User: The target is a bacterial HigA family addiction module antitoxin: MRISQYQLAKAINVPARRINEIVHGKRAVTPDTGLRLSRYFGLSERFWLNLQMQYDLEVTKDSLQERLDSEVKPLSCHHSKWI
The starting design is a 71-residue minibinder: MPSFDEIIERARRERSERALMRGAYLYIRERAGALSAEELVRIPEAAREIRRSLGLPPNGASPQDDMDFAQ

This is the structural model for those sequences.
Amino acid sequence: MRISQYQLAKAINVPARRINEIVHGKRAVTPDTGLRLSRYFGLSERFWLNLQMQYDLEVTKDSLQERLDSEVKPLSCHHSKWI
Amino acid sequence: MPSFDEIIERARRERSERALMRGAYLYIRERAGALSAEELVRIPEAAREIRRSLGLPPNGASPQDDMDFAQ
Repeated sequence: MRISQYQLAKAINVPARRINEIVHGKRAVTPDTGLRLSRYFGLSERFWLNLQMQYDLEVTKDSLQERLDSEVKPLSCHHSKWI
Repeated sequence: MPSFDEIIERARRERSERALMRGAYLYIRERAGALSAEELVRIPEAAREIRRSLGLPPNGASPQDDMDFAQ
């Protein structure tokens, strides 16, 4: 299937700028947009949100990983102190 | 890093929606979140083809909907 950004935006009834921003990586797929896309393509309701969530998780891990170890201790590390 | 076409073809060959979603996320990550309108359309098309080849409904729930694709 071949479709333009404008045609996709009209098909799922959202502003064309929303699709443009998603395509260029400037806007995340929200639950609203994800549900619209899933209905249009005939996929499970979580299809696009799973892809977006995985992307967000990995990008966050790339930027946070070193700080995460120093800023947040696992509950098991707090066990003796908190009890 | 495989091309987008290679990701789609591998997922189709393996009949694996998990491979499709993992490959797509890696491709998008390499491109800093950008995905062309044509690429955006090809991911769901491949998912439907994989489901069809497995005898699954194209719009039904899938075990892969709940999986961590980063594994």
Where do they meet?

Reply: The binder's second helix lies against target Phe47, Leu51, Gln54, Tyr55 and Glu58. Its third helix covers a hydrophobic patch around target Phe41, Leu43 and Trp48, and its loops add polar contacts. All structures and outcomes here are computed predictions, not measurements.

User: The first candidate is E17L/G33R/N59D. Binder Glu17 grazes target Phe47, while loop residues Gly33 and Asn59 hydrogen-bond through their backbones to target Tyr55 and Gly42. Explain what this does to binding.

Reply: It impairs predicted binding, and no reliable pose emerges. The loop bonds may be disturbed, but no single change can be blamed.

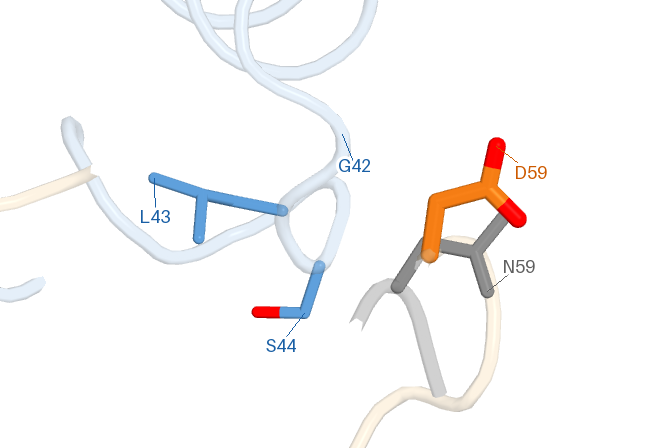
N59D is shown by target Gly42, Leu43 and Ser44, with the old side chain gray, the new one orange and target residues blue. The close-ups each come from a single predicted structure, whose polar contacts are dashed; the text goes by what most predictions agree on, which may be fewer bonds.

User: In helix 3, binder Glu38 brushes target Arg2 and Pro44 rests on target Phe41, Leu43 and Trp48. Binder Asp66 forms a salt bridge with target Arg46. Does E38A/P44I/D66I gain or lose affinity?

Reply: It loses predicted affinity, and its placement is uncertain. Crowding at position 44 or removal of the salt bridge could contribute.

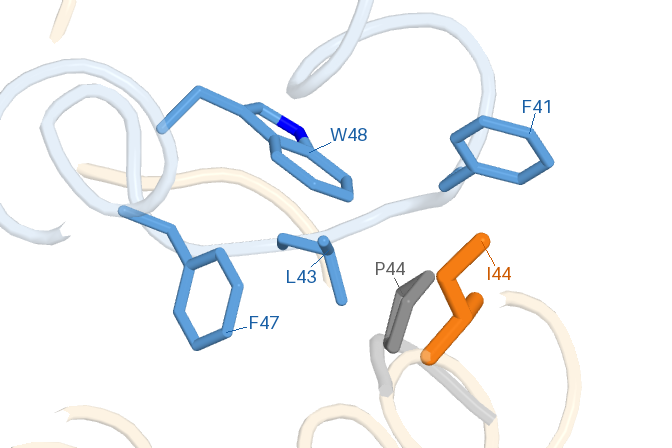
P44I is shown with target Phe41, Leu43, Phe47 and Trp48.

User: Binder Ala37 skims target Ile3, Gln5 and Val23, Ala61 has no steady partner, and Phe69 meets target Asn50 and Gln54. What's the likely effect of A37E/A61V/F69M?

Reply: A predicted loss in binding, without a dependable pose. The added charge or the missing aromatic ring may be responsible.

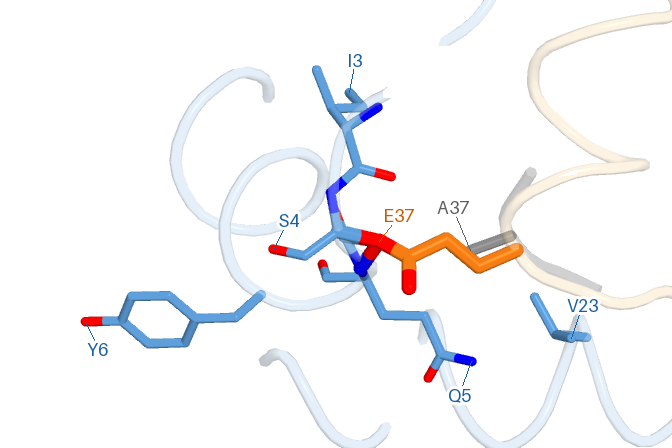
A37E is shown near target Ile3, Gln5 and Val23.

User: Binder Ile28 lies against target Leu51 and Tyr55, and Arg48 hydrogen-bonds to the backbone of target Phe41. After I28M/R48I, does the binder attach better?

Reply: Yes, it is predicted to, and it becomes the parent, the design that further changes build on. Met28 keeps the same partners, while Ile48 contacts target Phe41 and Leu43. Better hydrophobic packing may outweigh some lost loop contacts, though either change could supply it.

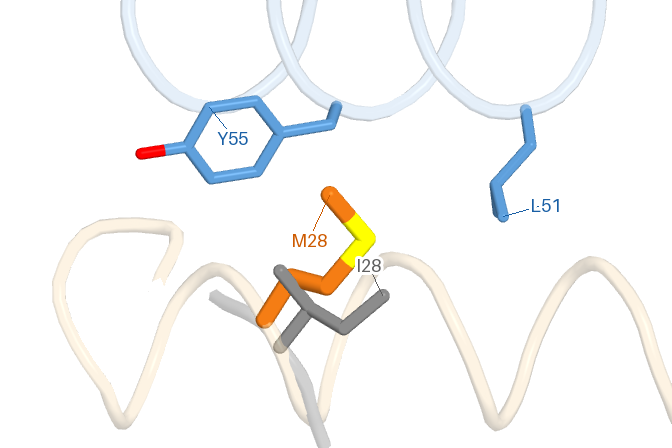
I28M is shown against target Leu51 and Tyr55.

User: Binder Met21, in helix 2, sits against target Phe47, Asn50 and Leu51. Explain what M21R does.

Reply: It greatly impairs modelled binding, leaving no trustworthy pose. In this parent, a charge seems poorly accommodated beside those largely nonpolar residues.

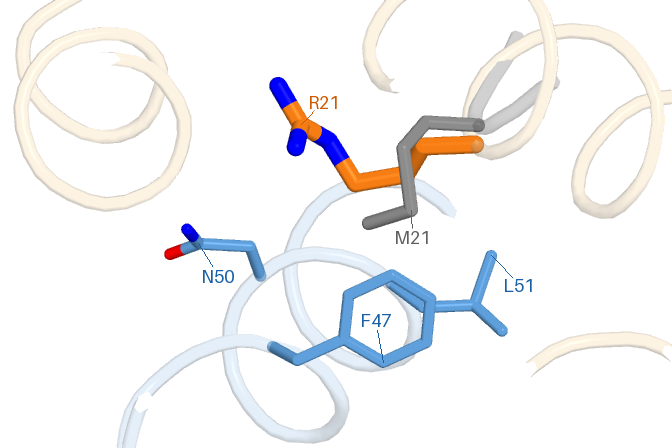
M21R is shown with target Phe47, Asn50 and Leu51.

User: Binder Glu17 grazes target Phe47, and Leu40, in helix 3, nestles against target Leu8 and Trp48. Tell me whether E17Q/L40S gains or loses affinity.

Reply: It loses much of its predicted affinity and has no clear placement. Serine is probably too small and polar to replace leucine, although E17Q may contribute.

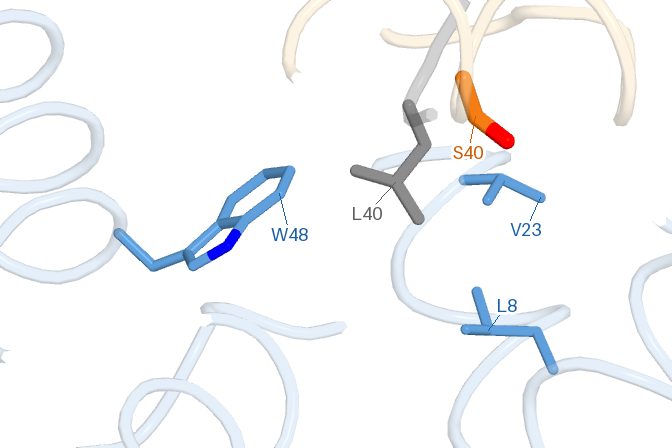
L40S is shown with target Leu8, Val23 and Trp48.

User: What's the likely effect of L40E alone, at that same contact with target Leu8 and Trp48?

Reply: A large predicted loss, with no reliable pose. This isolates position 40 and suggests that burying a carboxylate among hydrophobic side chains is costly.

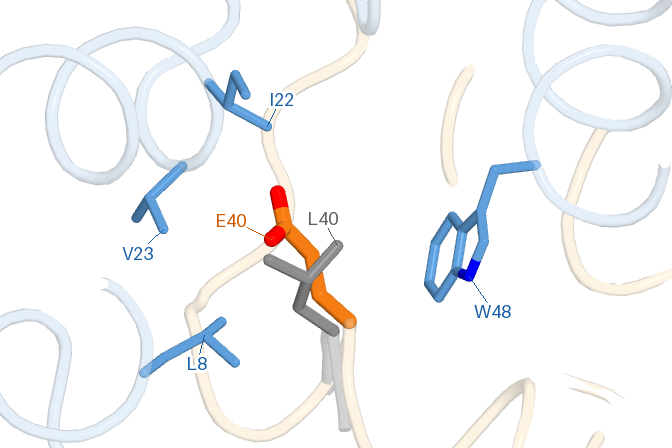
L40E, laid onto the earlier design's pose, is shown with target Leu8, Ile22, Val23 and Trp48.

User: Binder Met21 contacts target Phe47, Asn50 and Leu51; Tyr25 contacts target Gln54, Tyr55 and Glu58; Pro44 contacts target Phe41 and Trp48. Does M21W/Y25N/P44F attach better?

Reply: No, it is predicted to attach far less well, and its pose is unresolved. The bulky new rings may crowd the interface, while asparagine offers less surface than tyrosine.

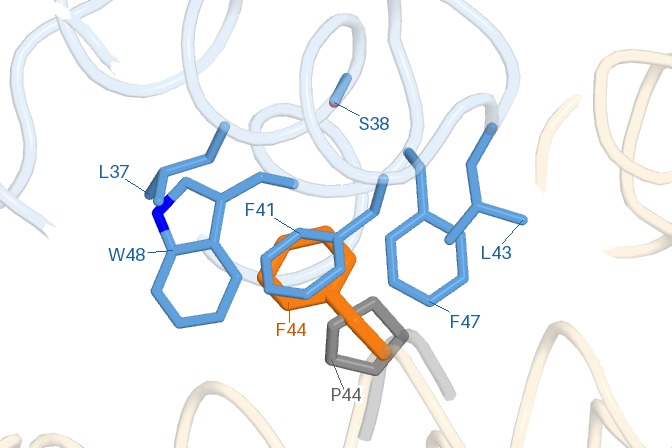
P44F is shown among target Phe41, Leu43, Phe47 and Trp48.

User: Explain what P44G does, removing the proline ring from target Phe41 and Trp48.

Reply: It enhances predicted binding and is carried forward. Gly44 only brushes target Phe41, Leu43 and Trp48, but binder Ala47 now reaches target Leu43, and binder Asn59 regains packing with target Gly42. Although glycine usually destabilizes helices, its smallness may let this one settle closer.

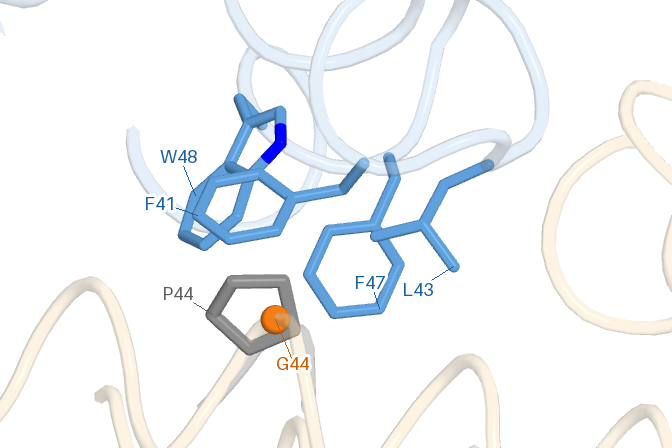
P44G is shown with target Phe41, Leu43, Phe47 and Trp48.

User: Binder Tyr25 covers target Gln54, Tyr55 and Glu58, Asn59 bonds to the backbone of target Gly42 and Leu43, and Asp65 bonds to target Ser44. Does Y25Q/N59R/D65G gain or lose affinity?

Reply: Neither; predicted affinity is about the same, so the parent stays. Gln25 retains target Gln54 and Tyr55, and Arg59 keeps the Gly42 bond while leaning on target Leu43 and Ser44. Gly65 loses contact, and binder Arg29 loses its bridge to target Glu58. New packing may offset those losses.

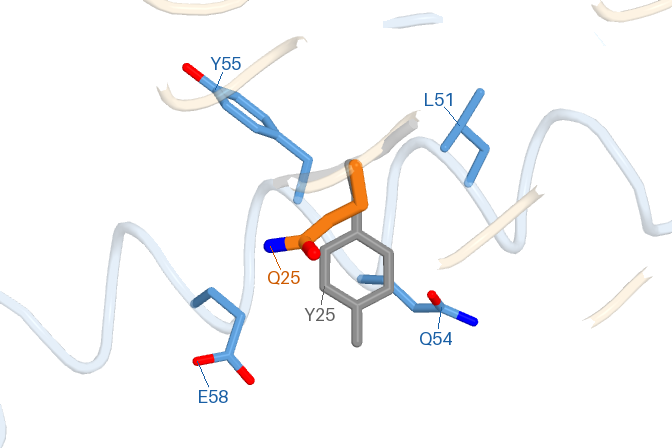
Y25Q is shown with target Leu51, Gln54, Tyr55 and Glu58.

User: Binder Tyr25 and Asn59 have those same starting contacts, and Ile48 touches target Leu43. What's the likely effect of Y25D/I48V/N59K?

Reply: A computed loss in binding. Asp25 contacts target Gln54 and bonds to the backbone of target Tyr55, Val48 meets target Phe41 and Leu43, and Lys59 keeps the Gly42 bond. Reduced packing at position 25 may matter, as may the lost bond between binder Asp65 and target Ser44.

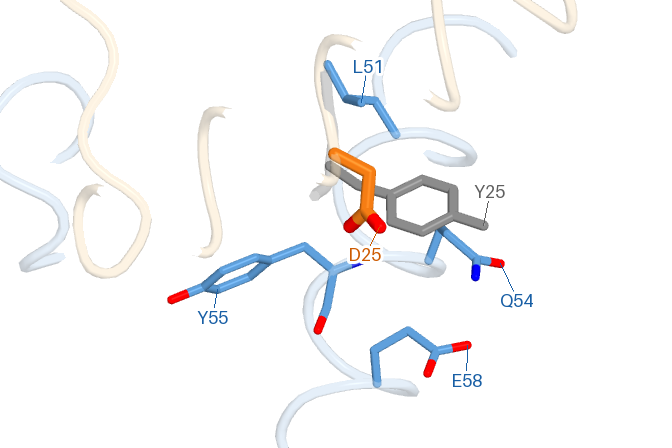
Y25D is shown beside target Leu51, Gln54, Tyr55 and Glu58.

User: Y25V/G33V/G60H replaces that tyrosine too, along with binder Gly33, whose backbone bonds to target Tyr55, and Gly60, which skims target Ser44. Does it attach better?

Reply: No, modelled attachment is far weaker. Val25 retains only target Gln54, Val33 loses contact, and His60 still just skims Ser44. Binder Leu35 also loses its backbone bond to target Val23, suggesting that the loop needs a shape glycine adopts more easily than valine.

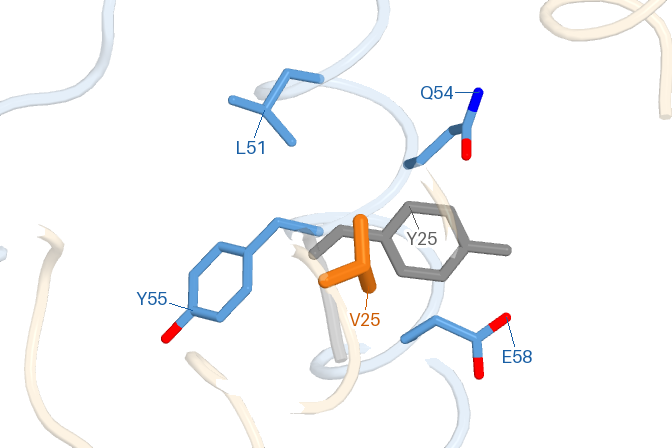
Y25V is shown facing target Leu51, Gln54, Tyr55 and Glu58.

User: Binder Leu35 pairs backbones with target Val23, Glu45 bonds to the backbone of target Met1, and Gln64 grazes target Asn50. Explain what L35Q/E45R/Q64H does.

Reply: It severely impairs predicted binding, with no dependable pose. Reversing the charge near the target's amino terminus is one possible cause.

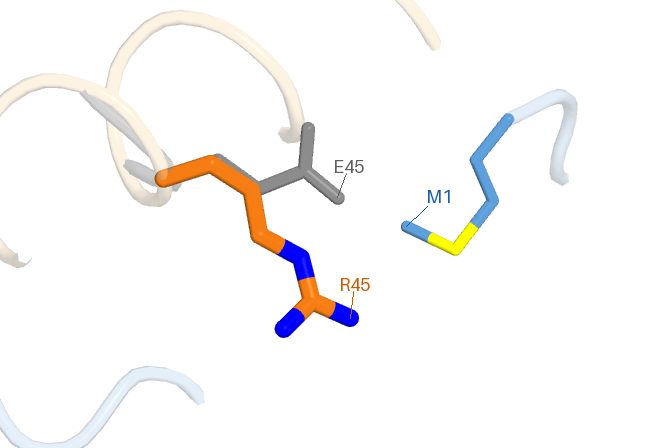
E45R is shown beside target Met1.

User: Binder Met28 rests on target Leu51 and Tyr55, Ala34 on target His24, and Leu40 on target Leu8, Phe41 and Trp48. Does M28G/A34V/L40F gain or lose affinity?

Reply: Its computed affinity falls sharply, and its placement is unclear. Glycine probably leaves a gap, while phenylalanine may overfill the space leucine occupies.

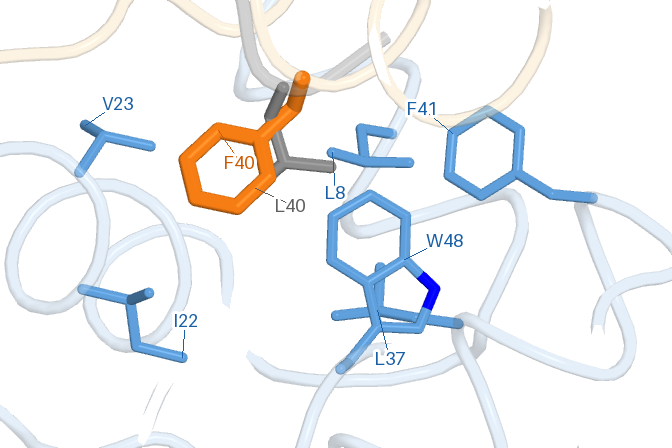
L40F is shown among target Leu8, Phe41 and Trp48.

User: Binder Leu26 lies against target Glu58, while binder Arg51 and Ser62 lightly contact target Gly42 and Ser44, respectively. What's the likely effect of L26F/R51K/S62D?

Reply: A large predicted loss, without a reliable pose. These modest contacts do not explain its size.

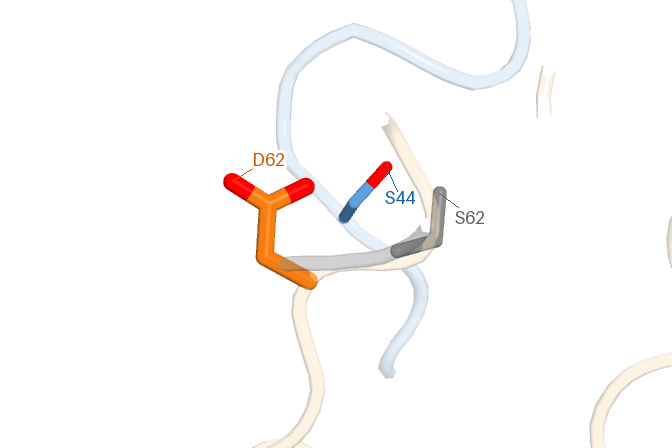
S62D is shown near target Ser44.

User: Binder Ala61 sits in a loop with no steady target contact. Does A61P attach better?

Reply: Yes, it is expected to, and it becomes the parent. Pro61 merely brushes target Ser44, but binder Ala24 gains target Leu51, Ile48 gains target Gly42, and Asn59 bonds to the backbone of target Ser38. The bridge from binder Arg29 to target Glu58 goes. Proline may stiffen the loop in a useful shape.

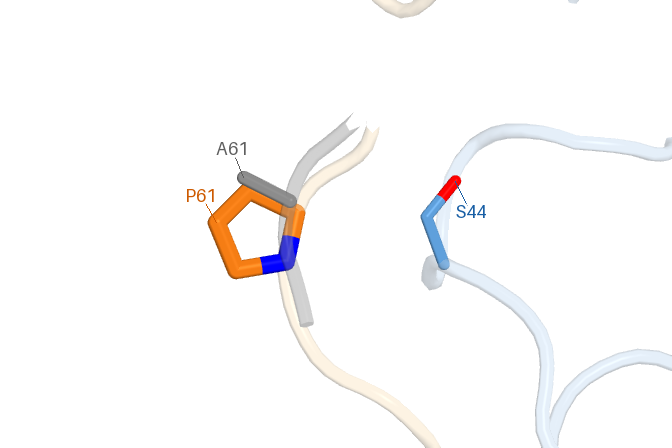
A61P is shown near target Ser44.

User: Binder Arg29 now leans on target Tyr55 and forms a salt bridge with target Asp62. Explain what R29E does.

Reply: It leaves predicted binding about unchanged, and the parent keeps arginine. Glu29 contacts target Tyr55 and Glu58 despite the nearby negative charges of target Glu58 and Asp62. Packing may matter more here than charge.

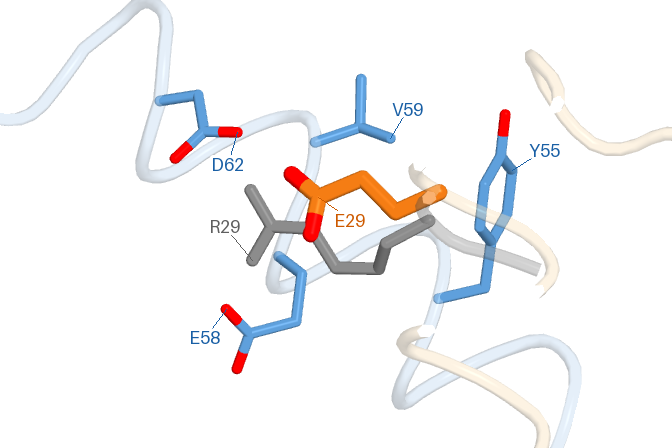
R29E is shown with target Tyr55, Glu58, Val59 and Asp62.

User: Binder Arg22 has no steady partner, Ala37 touches target Gln5, and Glu38 grazes target Arg2 and Ile3. Does R22K/A37L/E38D gain or lose affinity?

Reply: It gains predicted affinity, and all three changes are kept. Leu37 spans target Ser4 and Gln5, while Lys22 and Asp38 make no lasting contact. Binder Arg29 regains its bridge to target Glu58, and Glu45 packs against target Met1. Leucine's extra surface is a plausible cause, though it is not isolated.

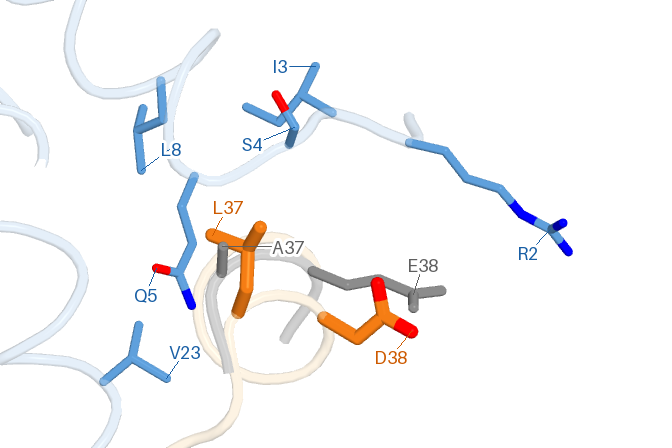
A37L and E38D are shown with target Arg2, Ile3, Ser4 and Gln5.

User: Binder Met21 meets target Phe47, Asn50 and Leu51; Tyr25 meets target Gln54, Tyr55 and Glu58; Ile48 meets target Gly42 and Leu43. What's the likely effect of M21R/Y25E/I48R?

Reply: A predicted gain, making this the parent. Arg21 keeps methionine's partners and adds a hydrogen bond to target Gln54. Glu25 keeps tyrosine's partners despite the like charge of target Glu58, and Arg48 retains target Gly42. Binder Leu20 and Ala24 pick up target Phe47 and Leu51.

M21R alone is strongly unfavorable in an earlier parent, so context matters. Glu25, one helical turn away, might balance the arginine's charge, but the other changes could also be responsible.

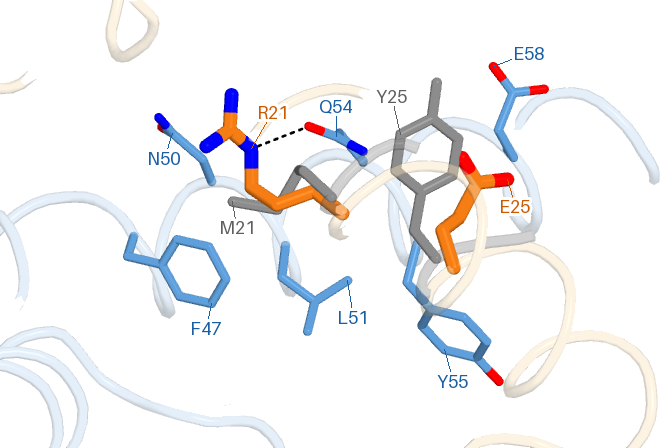
Y25E and M21R are shown with target Phe47, Asn50, Leu51, Gln54, Tyr55 and Glu58.

User: Which design is best overall?

Reply: That candidate, with a confidently modelled interface and far better predicted binding than the start. It carries M21R/R22K/Y25E/I28M/A37L/E38D/P44G/A61P, with position 48 back to arginine.
Its sequence is: MPSFDEIIERARRERSERALRKGAELYMRERAGALSLDELVRIGEAAREIRRSLGLPPNGPSPQDDMDFAQ

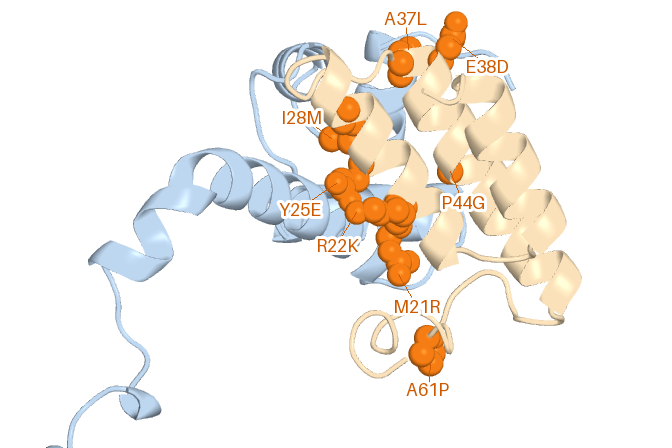
The whole final complex is shown with the target pale blue, the binder pale orange and side chains that differ from the start as orange spheres.

User: What does this target want from a binder?

Reply: The predictions favor well-fitted hydrophobic cover of target Phe41, Leu43, Phe47 and Trp48 by binder Leu40, Val41, Ile43 and Ala47, with tiny Gly44 among them. Binder Met28 covers target Leu51 and Tyr55, and Leu37 extends the edge. Long side chains at binder positions 21 and 25 reach around target Gln54, with Arg21 favored only in combination, while position 29 tolerates either charge.

In the binder's loops, they favor Pro61 and retain the backbone bonds of Gly33 and Leu35, along with Asp66's salt bridge to target Arg46. They argue most clearly against a negative charge at position 40. Less certainly, because those changes come in groups, they disfavor serine or phenylalanine at 40, bulk at 33 or 44, and short side chains at 25 or 28.